# Fitting a helical minibinder to a bacterial Se/S carrier-like domain

A surface that mixes small nonpolar side chains with polar groups, a negative charge and exposed backbone poses an awkward problem. A binder gains by covering the greasy parts, but pays for each polar group it strips of water without supplying a new partner. The target here, a bacterial putative Se/S carrier protein-like domain-containing protein, presented such a site across a helix, neighbouring strands and loops.

Target sequence: MEYLLTFPNTHYAVQAEQVLLVRKVAVRAFTLPPSLTDGCGIGLLINEAEITHSVCFLEEAKVRVASIFSVKNDLGERRYQLWSP

The starting design was an 87-residue minibinder that faced the site with its second and third helices.

Starting sequence: SPSDAEIERFIQRLIEQLEREYQEVAREQAGEPAEKIERKFYLVNQLIGMLSRFGEQLKEAPPEEKRETMRQIGEIVDQFIRELKAN

Computed backbone of the complex, before any changes:
């Protein structure tokens, strides 16, 4: 299972990736369909093992996250569910 | 379906646009604190790295998704530039 982070704007998304990469988090940037976010088309995909400390790192860096979704692949279809830490 | 070469040219075009737009912003905002402009330069370089990674991912994407994904990447760059100018 993976987690998708969304952001209020592109500057926060770019900052978030940098913070996580510096901390050696295995993060991948992912383009978002408009239906998942209002305003920023960059999402960051993080595996389950790293989501908890990744959220902590972003809070410490004062990087604002808009939403977090859990991501599952069911029968070739990707499903997104709003997730709360 | 776009070729790997077409994807590379698209990404390179966006990088060149970002560099050009940053220089224009830095010149127009020369009266701002140096730290603010340096932070913007840092963010631009981070986005350039991200665009290169998007290009590599896109080459592996399903063929039918490539053009829409390219359009979405272009929108991300346009939004980023608007944010550079606004902040």
């Amino acid at each position: 299972m993976e987690y998708l982070l969304t952001f209020p704007n592109t500057h926060y998304a770019v900052q978030a990736e940098q913070v996580l990469l510096v901390r050696k988090v295995a993060v991948r940037a992912f383009t978002l369909p408009p239906s998942l976010t209002d305003g920023c088309g960059i999402g960051l995909l993080i595996n389950e093992a790293e989501i908890t400390h990744s959220v902590c790192f972003l809070e410490e860096a004062k990087v604002r996250v808009a939403s977090i979704f859990s991501v599952k692949n069911d029968l070739g279809e990707r499903r997104y569910q709003l997730w709360s830490p | 379906s776009p070729s790997d070469a077409e994807i590379e040219r698209f990404i390179q075009r966006l990088i060149e646009q970002l560099e050009r737009e940053y220089q224009e912003v830095a010149r127009e905002q020369a009266g701002e604190p140096a730290e603010k402009i340096e932070r913007k330069f840092y963010l631009v370089n981070q986005l350039i790295g991200m665009l290169s990674r998007f290009g590599e991912q896109l080459k592996e994407a399903p063929p039918e998704e490539k053009r829409e994904t390219m359009r979405q990447i272009g929108e991300i760059v346009d939004q980023f530039i608007r944010e550079l100018k606004a902040n």

All structures and binding outcomes described here were computed rather than measured. Each variant made one change to the working design, meaning the best binder so far, and was compared with it.

## The target's strand and the start of its helix

In this binder, Phe54Leu improved predicted binding. On the binder's second helix, phenylalanine had lain along target Ala29, Phe30 and Thr31. Leucine kept Ala29 and reached target Ile42, while binder Gln72 gained a hydrogen bond to the backbone of target Leu32. The smaller side chain may have let the helices settle better against the strand. The change was carried forward.

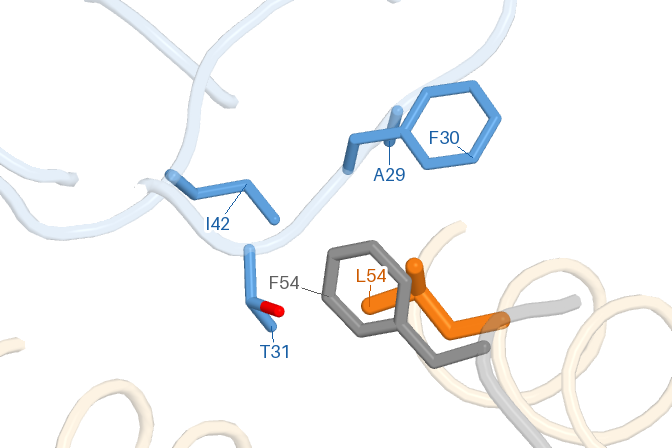
Phe54Leu beside target Ala29, Phe30, Thr31 and Ile42, with the old side chain gray, the new one orange and target residues blue. Here and below, any dashes link polar atoms that lie close in one sampled model; the text counts only contacts that most of the models share.

Glu83His was evaluated next, and the verdict was a large predicted loss. From the third helix, glutamate had hydrogen-bonded to the backbone of target Thr10 and His11 and to the Thr10 side chain. Histidine touched target Asn9 and His11 but made none of those bonds. A carboxylate suits the free backbone NH groups at the start of a helix, which probably explains the cost.

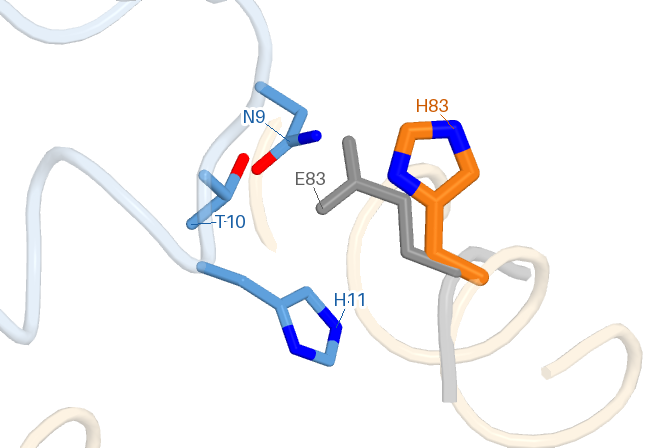
Glu83His with target Asn9, Thr10 and His11.

Checked in silico, Gln72Phe looked like a downgrade. This third-helix glutamine had hydrogen-bonded to target Thr31 and the Leu32 backbone. Phenylalanine rested against target Thr31, Pro33 and Pro34 instead, and the added nonpolar contact apparently did not repay the lost bonds.

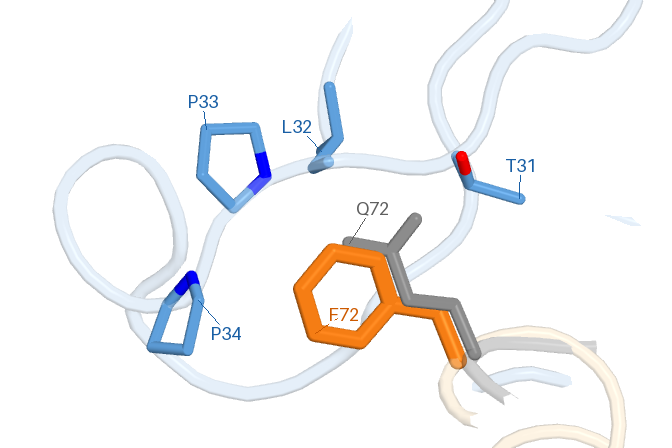
Gln72Phe with target Thr31, Leu32, Pro33 and Pro34.

## The middle of the binder's second helix

With Leu47Arg included, the binder was expected to fall far behind the working design. Leucine had covered target Val14. Arginine instead formed a salt bridge with target Glu17 and a hydrogen bond with Gln18, and the binder adopted a different pose. The new polar bonds seem to have come at the expense of the original fit.

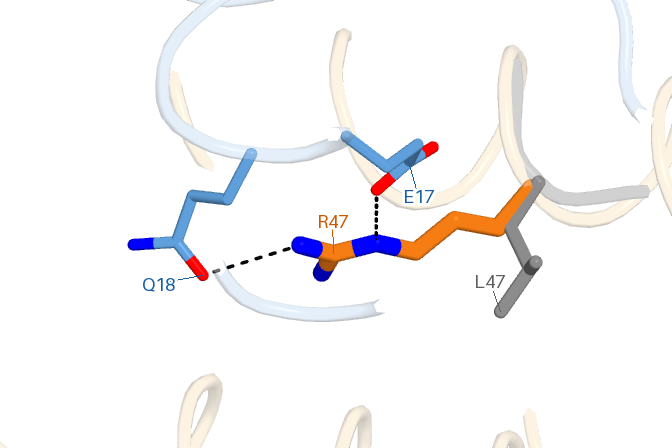
Leu47Arg with target Glu17 and Gln18, the old binder laid onto the new pose.

Met50Val reduced this binder's predicted affinity. Methionine had stretched across target Val14, Glu17 and Ala29, whereas valine reached only Val14. Nonpolar character alone was apparently not enough without the length to span from the target's helix to its strand.

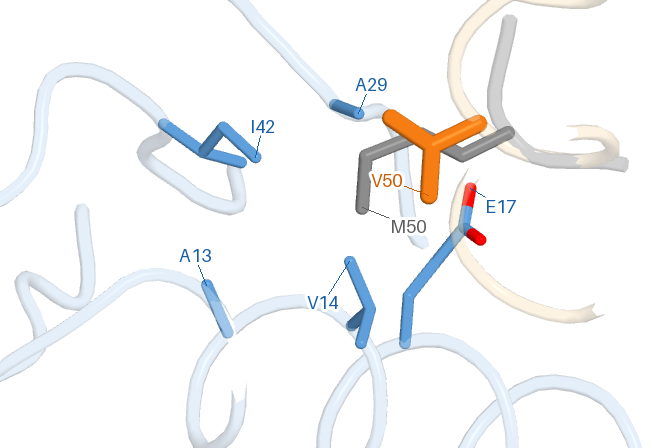
Met50Val with target Ala13, Val14, Glu17, Ala29 and Ile42.

For Arg53Leu, the computed verdict was a heavy loss. Arginine had made a salt bridge with target Glu17 and leaned against Leu21. The variant could not be placed reliably, so its contacts are unknown, but removing the glutamate's charge partner is a plausible cause.

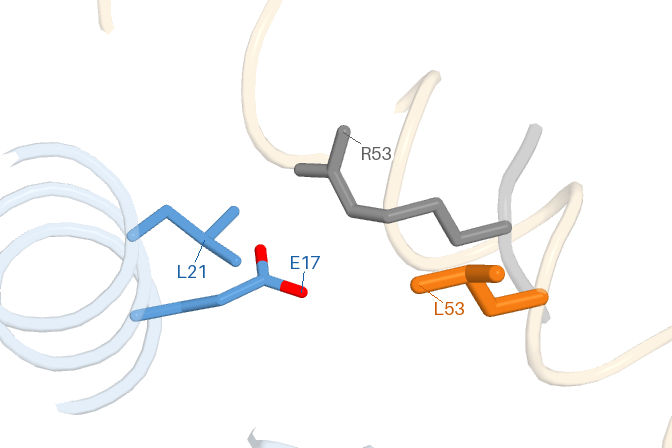
Arg53Leu with target Glu17 and Leu21.

Leu54Tyr looked like a step down when modelled. Tyrosine kept leucine's contacts with target Ala29 and Ile42 and added hydrogen bonds to the side chain and backbone of Thr31, but binder Met50 lost touch with Ala29. Together with the earlier phenylalanine, this suggested that an aromatic ring was too bulky here, even with new bonds on offer.

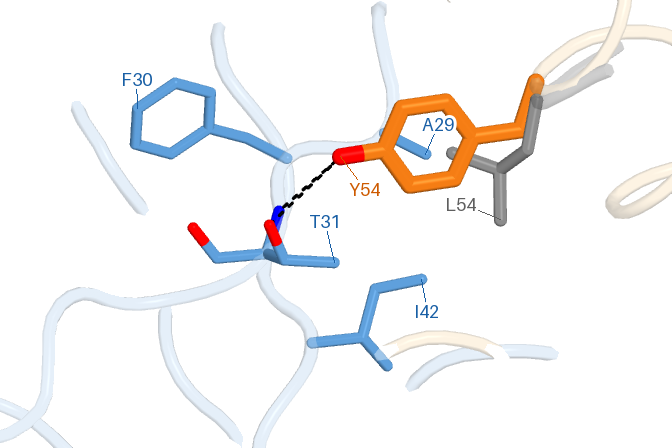
Leu54Tyr with target Ala29, Phe30, Thr31 and Ile42.

## Between the target's helix and its cysteine loop

A binder carrying Ile76Gln was predicted to trail the working design by a wide margin. On the third helix, isoleucine had sat against target Gly41 and Ile42. Glutamine touched target Cys40 and Ile42 and hydrogen-bonded to Thr10 and the Gly39 backbone, while binder Gln72 lost its bond to target Thr31. Burying an amide probably cost more than its bonds returned.

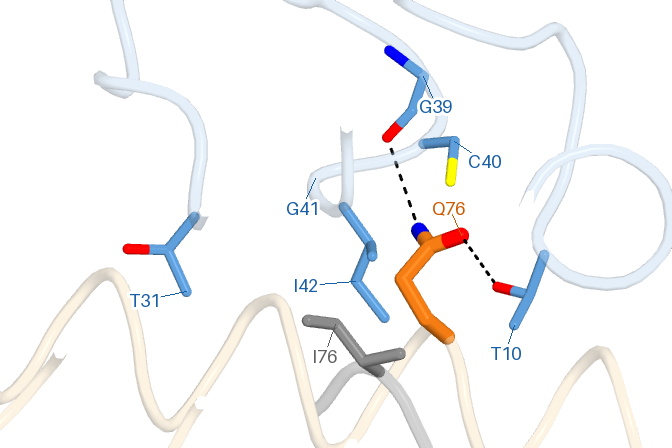
Ile76Gln with target Thr10, Gly39, Cys40, Gly41 and Ile42.

At the same position, Ile76Phe strengthened predicted binding. The ring gave up target Gly41 but kept Ile42 and extended to Thr10, Ala13, Val14 and Cys40. It appeared to fill a largely nonpolar hollow that isoleucine had only partly occupied. The change joined Phe54Leu in the working design.

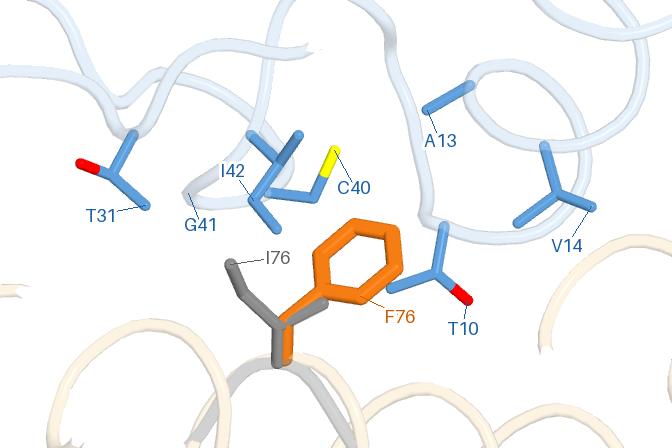
Ile76Phe with target Thr10, Ala13, Val14, Cys40, Gly41 and Ile42.

## Around the target's His11

The computed verdict on Leu84Met was neutral. Near the end of the binder's third helix, both side chains only grazed target His11, so there was probably little to gain or lose. Leucine stayed.

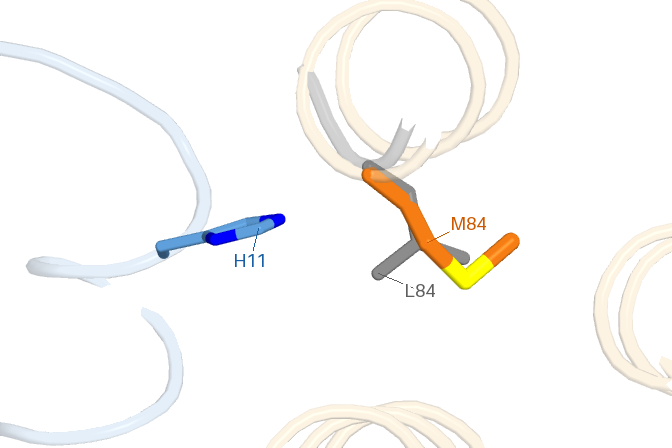
Leu84Met with target His11.

In silico, Phe80Asn looked like a severe downgrade. The third-helix phenylalanine had covered target Thr10, His11 and Val14. Asparagine met only Thr10, with a hydrogen bond, and binder Leu47 also slipped off Val14. A small polar group apparently could not replace the ring's broad face.

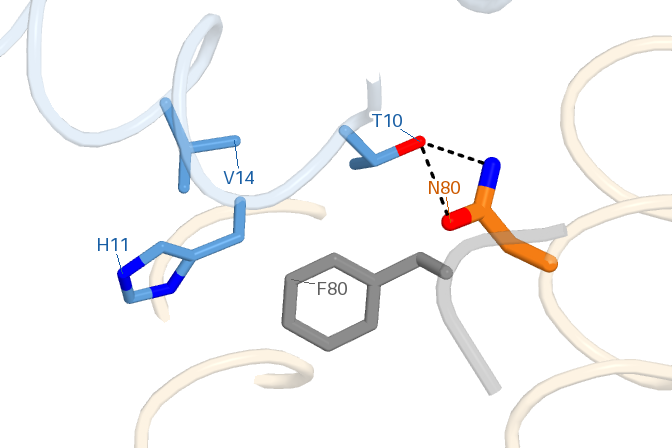
Phe80Asn with target Thr10, His11 and Val14.

With Phe80Leu in place, the binder was expected to fall well short of the working design. Leucine was nonpolar, yet it too kept target Thr10 and lost His11 and Val14. The two replacements together suggested that the ring's size and shape mattered, beyond its greasiness.

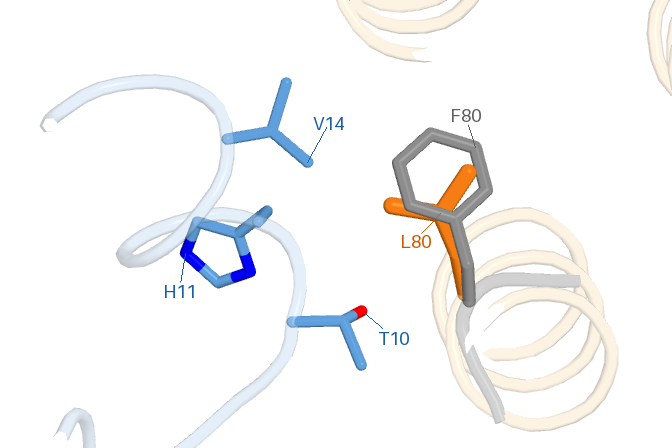
Phe80Leu with target Thr10, His11 and Val14.

In this binder, Leu43Gln left predicted binding about the same. The second-helix leucine had touched target His11 and Gln15. Glutamine kept only His11, to which binder Glu83 gained a hydrogen bond. This peripheral position seemed to tolerate either chemistry, and leucine was retained.

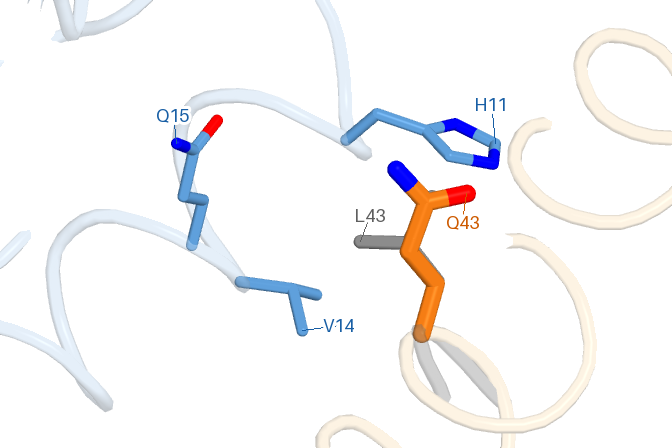
Leu43Gln with target His11, Val14 and Gln15.

## The centre of the site, around the target's Val14

Met50Arg was assessed as a large predicted loss. Methionine had lain over target Val14, Glu17 and Ala29, and with arginine no dependable arrangement of the complex emerged. Although Glu17 offered an opposite charge, the nonpolar neighbours probably made this a poor home for a charged group.

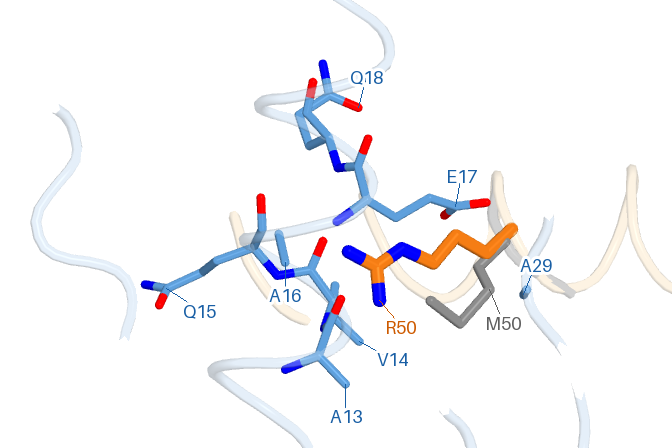
Met50Arg laid onto the earlier design's pose, with target residues including Val14, Glu17, Gln18 and Ala29.

Once modelled, Phe76Tyr looked like a major step down. Tyrosine hydrogen-bonded to the backbone of target Thr10 and still touched Cys40 and Ile42, but lost Ala13 and Val14. Accommodating the hydroxyl may have drawn the ring away from those nonpolar residues. As with glutamine here, a new hydrogen bond accompanied a poorer result.

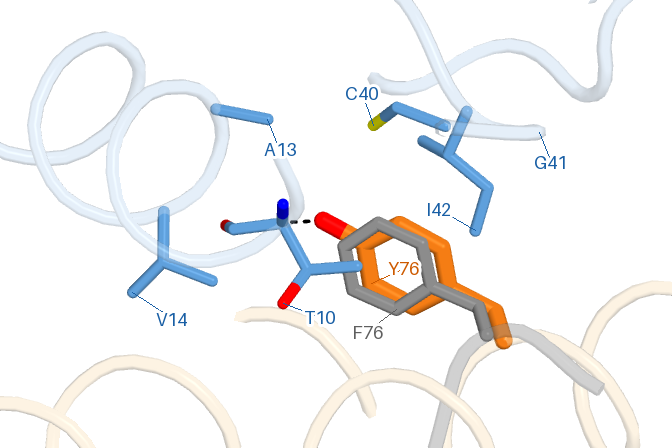
Phe76Tyr with target Thr10, Ala13, Val14, Cys40 and Ile42.

As long as it carried Met50Glu, the binder was predicted to underperform the working design badly. Its placement was too uncertain to read contacts from. In methionine's spot, glutamate would probably bury a charge beside target Val14 and Ala29 and repel Glu17. Neither sign of charge had suited this position.

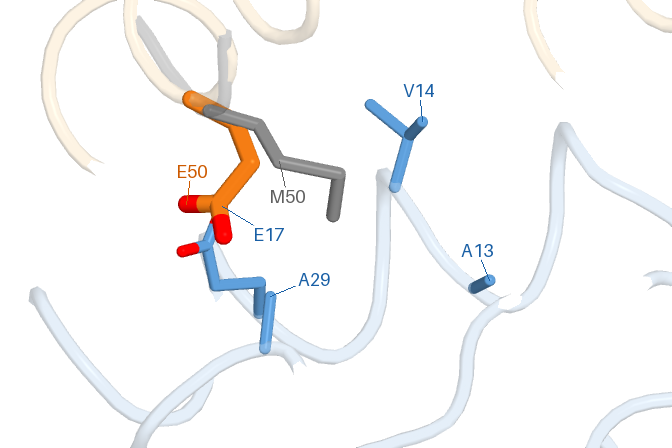
Met50Glu laid onto the earlier design's pose, with target Ala13, Val14, Glu17 and Ala29.

## The flanks, at the target's Ala29 and Gln18

Leu54Ile made little difference to predicted binding. Both isomers touched target Ala29, although binder Met50 lost its own contact there in the variant. A medium-sized aliphatic side chain seemed sufficient with either branching pattern, and leucine stayed.

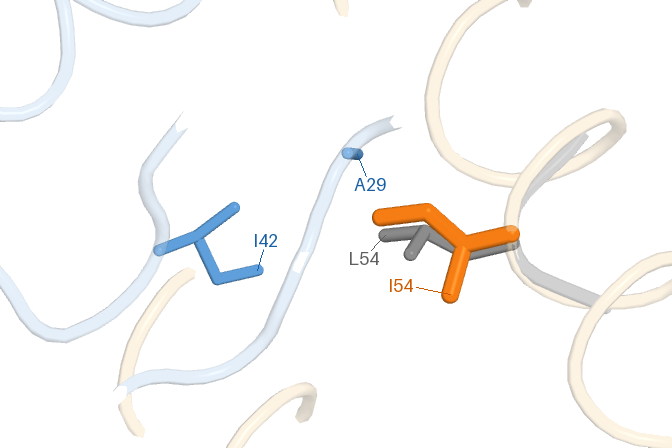
Leu54Ile with target Ala29 and Ile42.

Gln46Ala drew a neutral computed verdict. On the second helix, alanine still touched target Gln18, as glutamine had. Binder Tyr42 also came against Gln18, and binder Arg39 hydrogen-bonded to target Gln15. Either the glutamine contributed little or its neighbours compensated. The change was not kept.

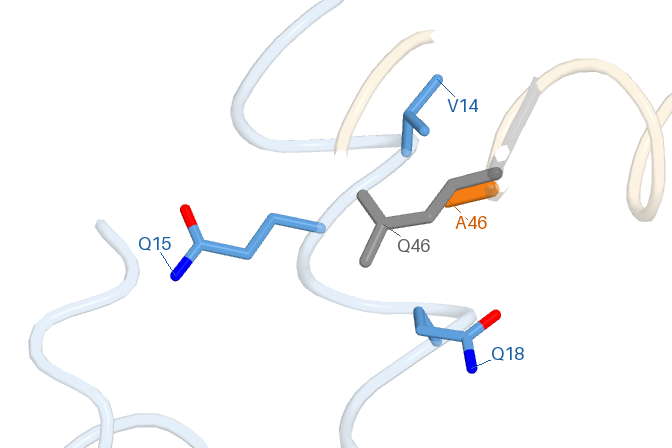
Gln46Ala with target Val14, Gln15 and Gln18.

## The interface as a whole

The best design of the series carried Phe54Leu and Ile76Phe. It was predicted to bind far better than the start, and its interface was modelled with confidence.

Final sequence: SPSDAEIERFIQRLIEQLEREYQEVAREQAGEPAEKIERKFYLVNQLIGMLSRLGEQLKEAPPEEKRETMRQIGEFVDQFIRELKAN

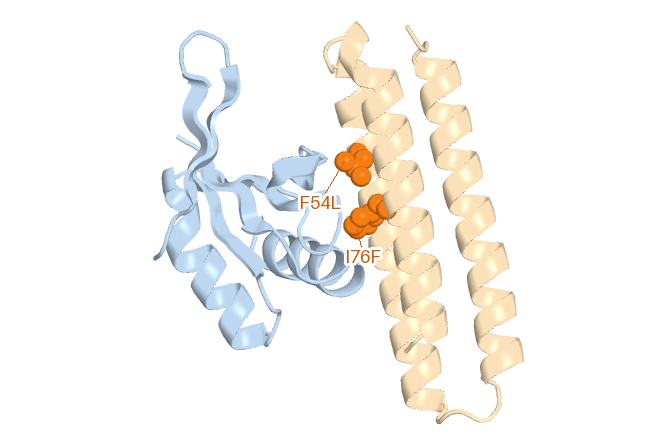
The final complex, with the target pale blue, the binder pale orange and the side chains from Phe54Leu and Ile76Phe as orange spheres.

Against this target, the predictions favor a nonpolar centre with closely matched shapes. On the binder, that means phenylalanine at 76 between the target's helix and cysteine loop, and phenylalanine at 80 over target Thr10, His11 and Val14. Binder Leu47 and the long, uncharged Met50 complete the cover of Val14, while leucine or isoleucine at 54 meets target Ala29.

Around that centre, they favor specific polar partners: binder Glu83 at the start of the target's helix, binder Arg53 opposite target Glu17, and binder Gln72 beside target Thr31 and Leu32. Binder positions 43, 46 and 84 tolerated the replacements tried.

The predictions argue against removing those polar partners, placing charge at binder positions 47 or 50, shrinking 50 or 80, or putting a ring at 54. They also disfavor polar groups at 76 and 80, even ones that find a hydrogen bond.